# Tuning an antibody against prophage pi2 protein 23

The target is prophage pi2 protein 23, or possibly one domain of it: MMSDKRQGWLAELKAGDLVIIEYPRSSSTVKKVDKITPTGRINIESYVFNQNGLAMGWDYSAPRLAQYSTEAHQKIKDYRKRNVLALELRNKNFKSLPLEKLVKIKEIIEGSGDE

The starting binder is an antibody Fv: VH: EVQLVESGGGLVQPGGSLRLSCAASGFTFSKFFMNWVRQAPGKGLEWVGEIKLLLDGMTTHYAESVKGRFTISRDDSKNSLYLQMNSLKTEDTAVYYCARLDGPTAPGKEGGGGKQPWGQGTTVTVSS VL: DIVMTQTPLSLSVTPGQPASISCKSSQSLLSKFGITWLNWVLQKPGQSPQRLIYEASNRASGVPDRFSGSGSGTDFTLKISRVEAEDVGVYYCMQLLANVTFGQGTKLEIK

Binder residues carry HC (heavy chain) or LC (light chain) and are numbered sequentially along each chain. Residues without a prefix belong to the target.

The site centres on two target loops, Tyr23 to Ser27 and Gly57 to Ala62, which mix aromatic rings, serines and charged side chains. Glu22, Ser46, Tyr47, Arg64 and a helical patch from Arg80 to Arg90 extend it.

All structures and binding effects here are model predictions, not measurements. Each round mutates the best design so far, called the template.

## Round 1

What does tyrosine in place of HC Asp102 do? It is predicted to boost binding, and the variant becomes the template.

This CDR-H3 position trades a salt bridge with Arg25 for packing against Tyr60. The antibody shifts, bringing HC Leu55 against Arg80 and HC Met58 against Leu87, while some light-chain packing goes. The new contacts may outweigh the lost charge pair.

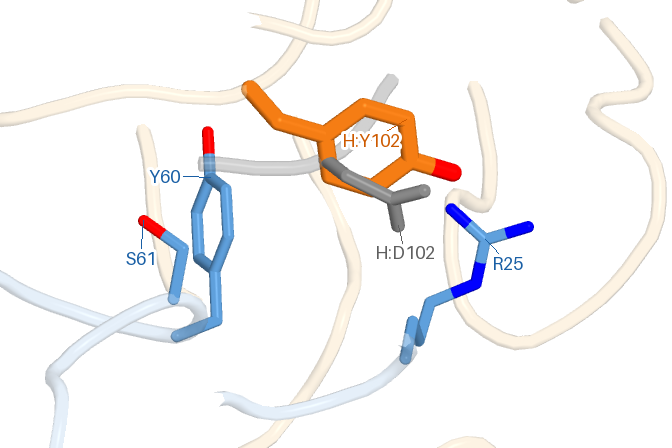
Tyrosine (orange) in place of HC Asp102 (gray), with target Arg25, Tyr60 and Ser61 (blue). Each close-up shows one of several predicted models, with close polar atoms joined by dashes; some don't hold up in repeat predictions, and the text doesn't count them.

## Round 2

What about glycine in place of HC Pro104, with proline in place of HC Gly108? Predicted binding is much stronger, and both mutations join the template.

HC Gly104 gives up the packing on Trp58, but HC Pro108 lies against both Trp58 and Tyr60, where glycine had no steady contact. The pose shifts, and HC Thr105 reaches Tyr23 and Tyr47. Relocating a rigid proline may fit CDR-H3 to this aromatic surface, though neither mutation can be credited alone.

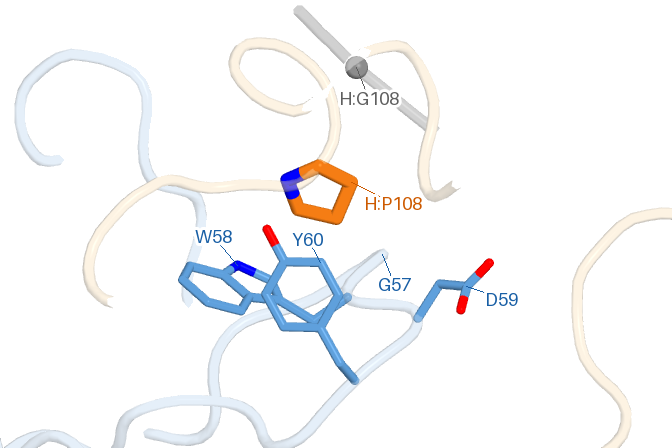
Proline in place of HC Gly108 near target Trp58 and Tyr60, with the old binder laid onto the new pose.

## Round 3

How do methionine in place of HC Gly104 and tyrosine in place of HC Gly114 fare? They are predicted to diminish binding, so the template stays.

Both glycines only graze the target. The methionine packs against Pro24 and Arg25 and the tyrosine against Asp59, but HC Phe32 leaves Tyr60. The loop may need the room or flexibility that glycine offers.

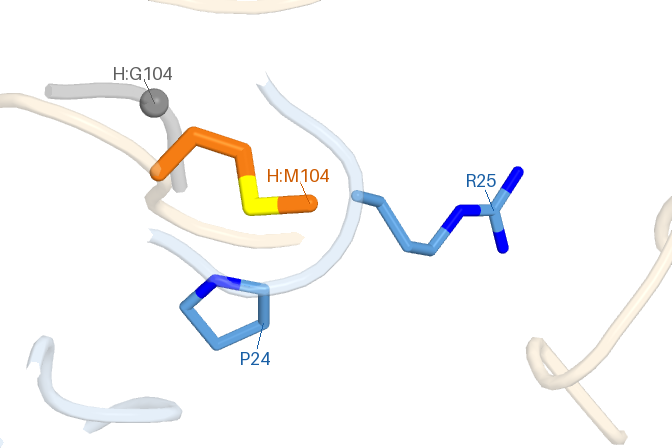
Methionine in place of HC Gly104, with target Pro24 and Arg25.

## Round 4

What follows from aspartate in place of HC Glu110 and tyrosine in place of LC Phe33? Predicted binding is about the same, and neither is kept.

The shorter acid loses a hydrogen bond to Ser46. In CDR-L1, packing against Glu22, Pro24 and Arg64 dwindles to light contact with the latter two. The contacts do not explain why this costs so little.

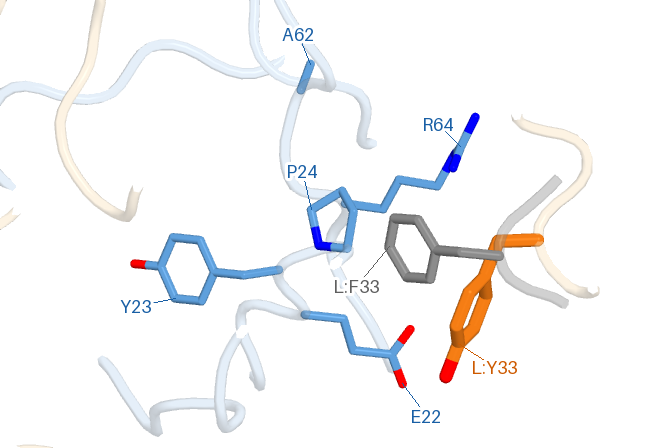
Tyrosine in place of LC Phe33, with target Glu22, Pro24 and Arg64.

## Round 5

And glutamine in place of HC Glu110? The prediction hardly moves, and the template stands.

The amide hydrogen-bonds to Ser46 as the acid does, suggesting that the charge is dispensable.

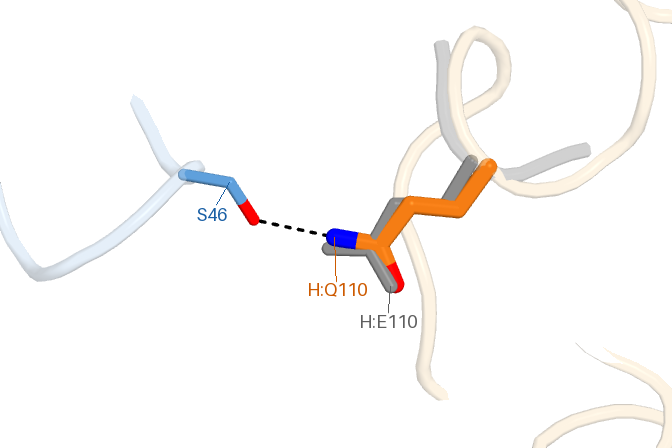
Glutamine in place of HC Glu110, with target Ser46.

## Round 6

What happens with asparagine in place of HC Asp56 and isoleucine in place of HC Pro108? A large predicted loss rules the pair out.

In CDR-H2, asparagine keeps hydrogen bonds to Ser26 and Ser27 but loses the Ser26 packing and the bond to the Ser27 backbone. Isoleucine contacts Gly57 through Asp59 instead of Trp58 and Tyr60, and HC Ala106 loses its backbone bond to Tyr60. Either mutation could be responsible.

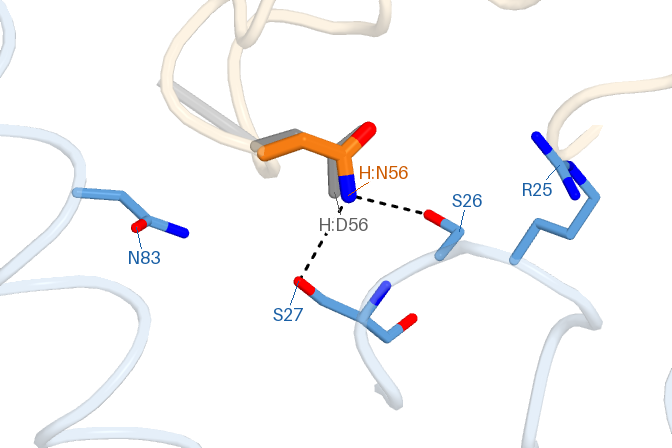
Asparagine in place of HC Asp56, with target Ser26 and Ser27.

## Round 7

What of aspartate in place of HC Tyr102, alongside asparagine in place of LC Glu55? The result is a predicted gain, and both enter the template.

The tyrosine, by now resting against Arg25, gives way to a salt bridge with that arginine and hydrogen bonds to Ser61. LC Asn55 lets go of Ser61, which the glutamate held. Aspartate fared worse than tyrosine in round 1, so context seems to matter: perhaps it suits the reshaped loop, or benefits from having no second acid near Ser61.

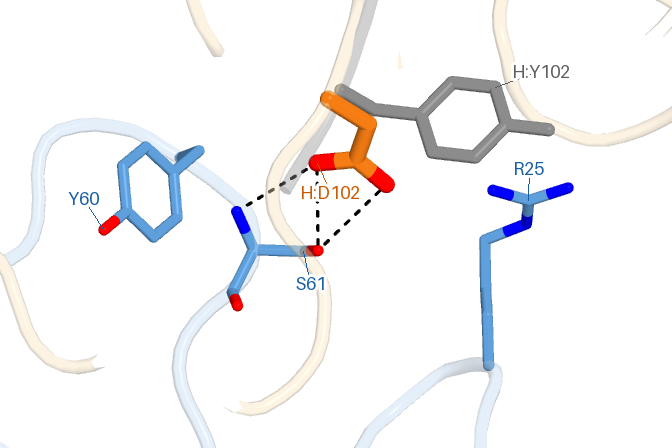
Aspartate in place of HC Tyr102, with target Arg25, Tyr60 and Ser61.

## Round 8

How does arginine in place of HC Lys109 compare? Predicted binding is essentially level, so lysine stays.

Lysine rests against Ser46, whereas arginine finds no lasting partner. That packing probably contributes little.

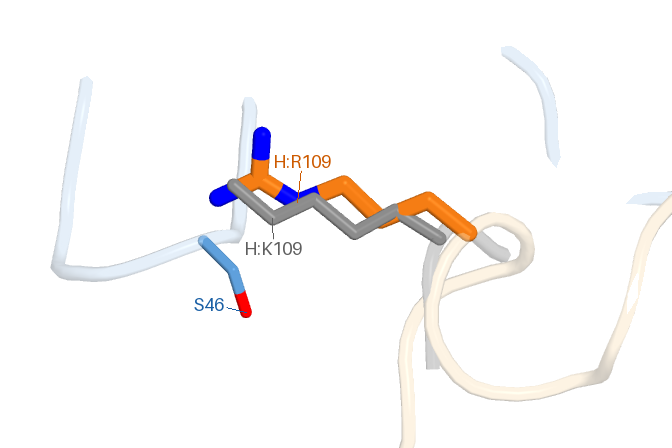
Arginine in place of HC Lys109, with target Ser46.

## Round 9

What does tyrosine in place of HC Leu53 bring? Predicted binding is weaker, and the template keeps leucine.

Leucine only brushes Ser26, while tyrosine hydrogen-bonds to it. However, hydrogen bonds from HC Lys52 to Arg25 and from HC Leu55 to Ser27 disappear. The larger ring may unsettle its CDR-H2 neighbours.

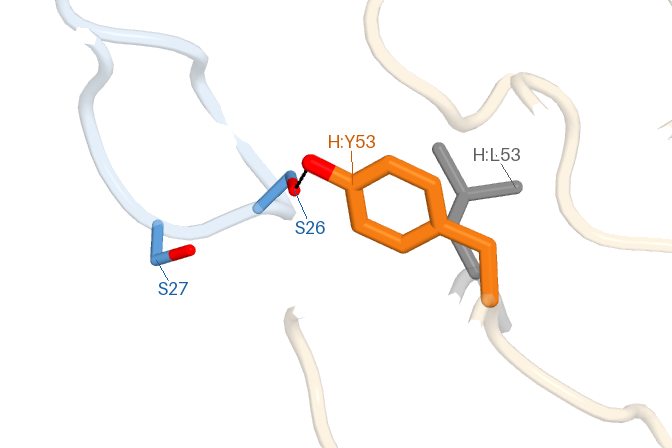
Tyrosine in place of HC Leu53, with target Ser26 and Ser27.

## Round 10

What about alanine in place of LC Ile35? It is predicted to diminish binding sharply and is dropped.

Isoleucine makes only glancing contact with Pro24, Ser61 and Ala62. Alanine gains a backbone bond to Glu22, but the pose shifts, breaking bonds from HC Leu55 to Asn83 and from HC Asp102 to the Ser61 backbone. Bulk here may help seat the antibody despite little direct contact.

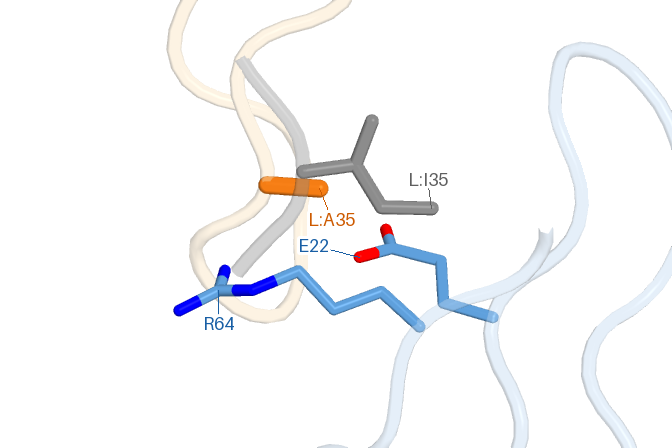
Alanine in place of LC Ile35 near target Glu22 and Arg64, with the old binder laid onto the new pose.

## Round 11

How do glutamine in place of HC Phe33 and threonine in place of HC Asp56 perform? The predicted loss is large, and neither is kept.

In the template, the CDR-H1 ring lies against Arg25 and Ser26, and the aspartate bonds to Ser26 and Ser27. The variant cannot be placed reliably on the target, so its contacts are unknown. Altering two partners of the same loop may be too disruptive.

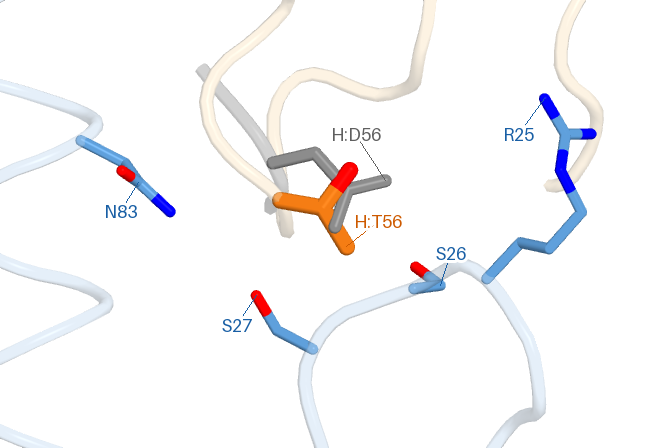
Threonine in place of HC Asp56 near target Ser26 and Ser27, with the variant laid onto the template's pose.

## Round 12

What comes of tyrosine in place of both HC Thr105 and LC Phe33? Predicted binding weakens, leaving the template as it is.

HC Tyr105 still meets Tyr23 but loses the backbone bond to Tyr47. LC Tyr33 gives up Glu22 and Tyr23 while gaining a backbone bond to Arg64. The light-chain mutation was tolerated in round 4, which hints at the heavy-chain one, although the template has since changed.

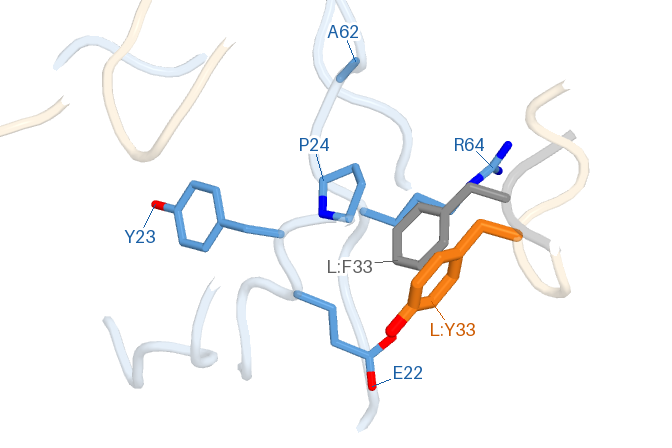
Tyrosine in place of LC Phe33, with target Glu22, Tyr23, Pro24 and Arg64.

## Round 13

What does glutamine in place of HC Glu50 do? Little changes in predicted binding, and glutamate stays.

The salt bridge to Arg25 goes, but HC Lys52 no longer sits close to that like charge, and LC Leu96 gains a backbone bond to the arginine. These effects may cancel.

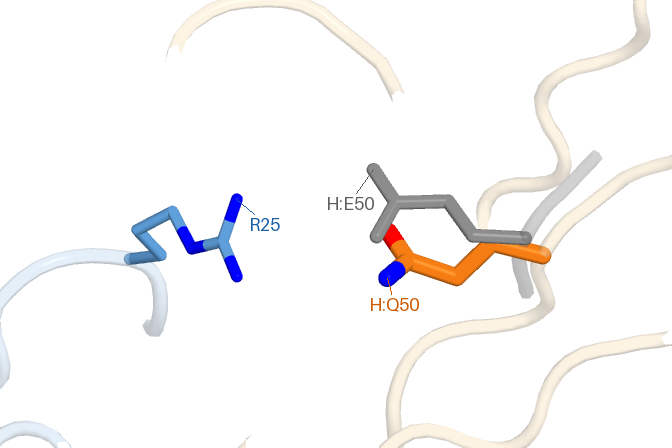
Glutamine in place of HC Glu50, with target Arg25.

## Round 14

And proline in place of HC Ala106, with serine in place of HC Pro108? The pair is predicted to diminish binding and is set aside.

The new proline takes over Trp58, and both new residues contact Tyr47. Alanine's backbone bond to Tyr60 is lost, and HC Leu55 loses its Ser27 bond and Arg80 packing. Covering Trp58 is apparently not enough, and the proline's position may matter too.

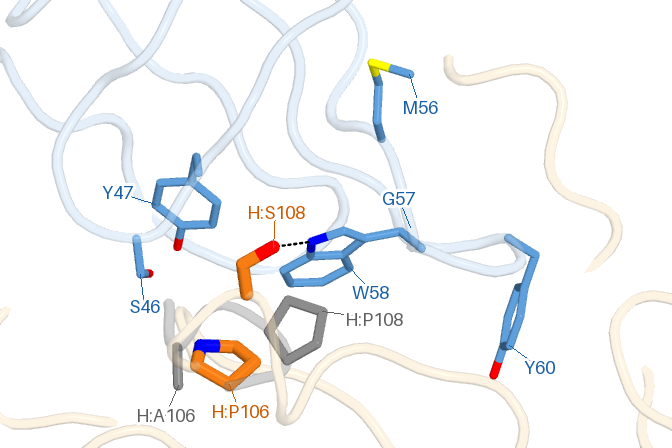
Serine in place of HC Pro108 and proline in place of HC Ala106, with target Tyr47, Trp58 and Tyr60.

## Round 15

What happens with threonine in place of HC Asp102 and valine in place of LC Ile35? Predicted binding holds roughly steady, and the template is unchanged.

Threonine replaces the salt bridge and Ser61 bonds with a hydrogen bond to Arg25, so charge seems optional here. Valine makes no steady contact, yet its branched side chain may preserve support that alanine cannot.

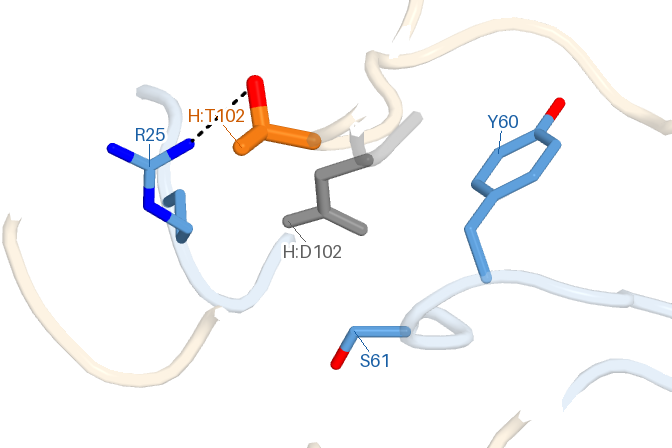
Threonine in place of HC Asp102, with target Arg25, Tyr60 and Ser61.

## Round 16

How does leucine in place of HC Asp56 fare? Predicted binding is far weaker, so aspartate remains.

Leucine's side chain cannot hydrogen-bond to Ser26 or Ser27 and merely skims Asn83. This lone mutation isolates the position and suggests that its polar network is central, consistent with rounds 6 and 11.

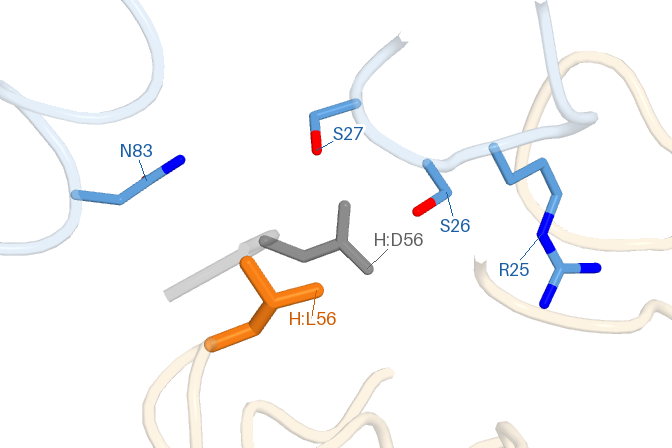
Leucine in place of HC Asp56, with target Ser26, Ser27 and Asn83.

## Round 17

What of leucine in place of HC Ala106 and alanine in place of HC Pro108? There is no clear predicted gain or loss, and neither is adopted.

Leucine keeps the backbone bond to Tyr60. Alanine leaves Trp58 to lie against Tyr60 and make a backbone bond to Asp59, while HC Asp102 loses its Arg25 salt bridge. New backbone bonds may compensate, so proline is not the only workable choice.

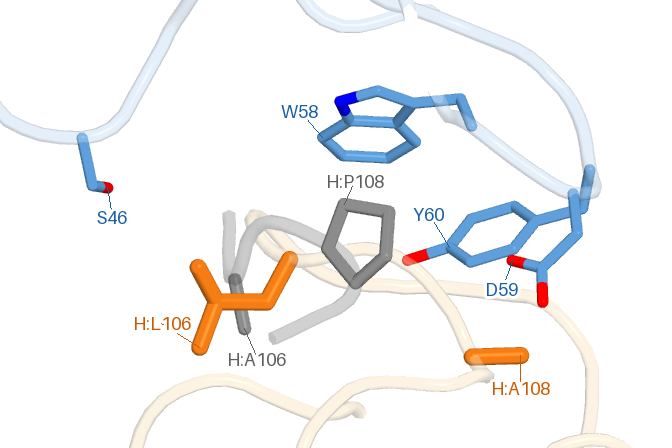
Alanine in place of HC Pro108 and leucine in place of HC Ala106 near target Trp58, Asp59 and Tyr60, with the old binder laid onto the new pose.

## What the target wants

The best design is the template from round 7: VH: EVQLVESGGGLVQPGGSLRLSCAASGFTFSKFFMNWVRQAPGKGLEWVGEIKLLLDGMTTHYAESVKGRFTISRDDSKNSLYLQMNSLKTEDTAVYYCARLDGGTAPPKEGGGGKQPWGQGTTVTVSS VL: DIVMTQTPLSLSVTPGQPASISCKSSQSLLSKFGITWLNWVLQKPGQSPQRLIYNASNRASGVPDRFSGSGSGTDFTLKISRVEAEDVGVYYCMQLLANVTFGQGTKLEIK

It differs from the start by HC Gly104, HC Pro108 and LC Asn55, and its predicted binding is much stronger.

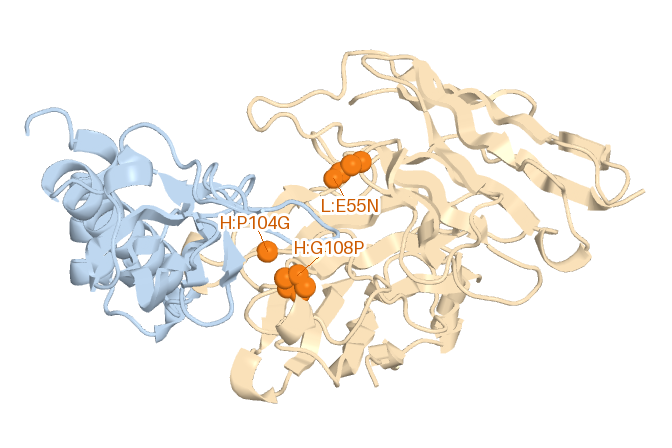
The final complex, with the target pale blue, the binder pale orange and side chains that differ from the start as orange spheres.

Along the target's Tyr23 to Ser27 loop, the predictions favor the carboxylate of HC Asp56 facing the serines, with the aromatic HC Phe33, LC Phe33 and LC Trp37 packed alongside. HC Glu50 and HC Asp102 pair with Arg25, though either seems able to give way to a neutral polar residue.

At Trp58 and Tyr60, they favor a CDR-H3 combining small HC Gly104 with compact HC Pro108 and offering backbone hydrogen bonds. LC Arg51 supplies a positive partner for Asp59, and the nonpolar HC Leu55 and HC Met58 cover the helical patch.

The predictions argue against replacing HC Asp56, trimming LC Ile35 to alanine, putting a large ring in place of HC Leu53, or enlarging HC Gly104 and HC Gly114 together. They tend to disfavor a new local contact that comes at the expense of its neighbours' hydrogen bonds.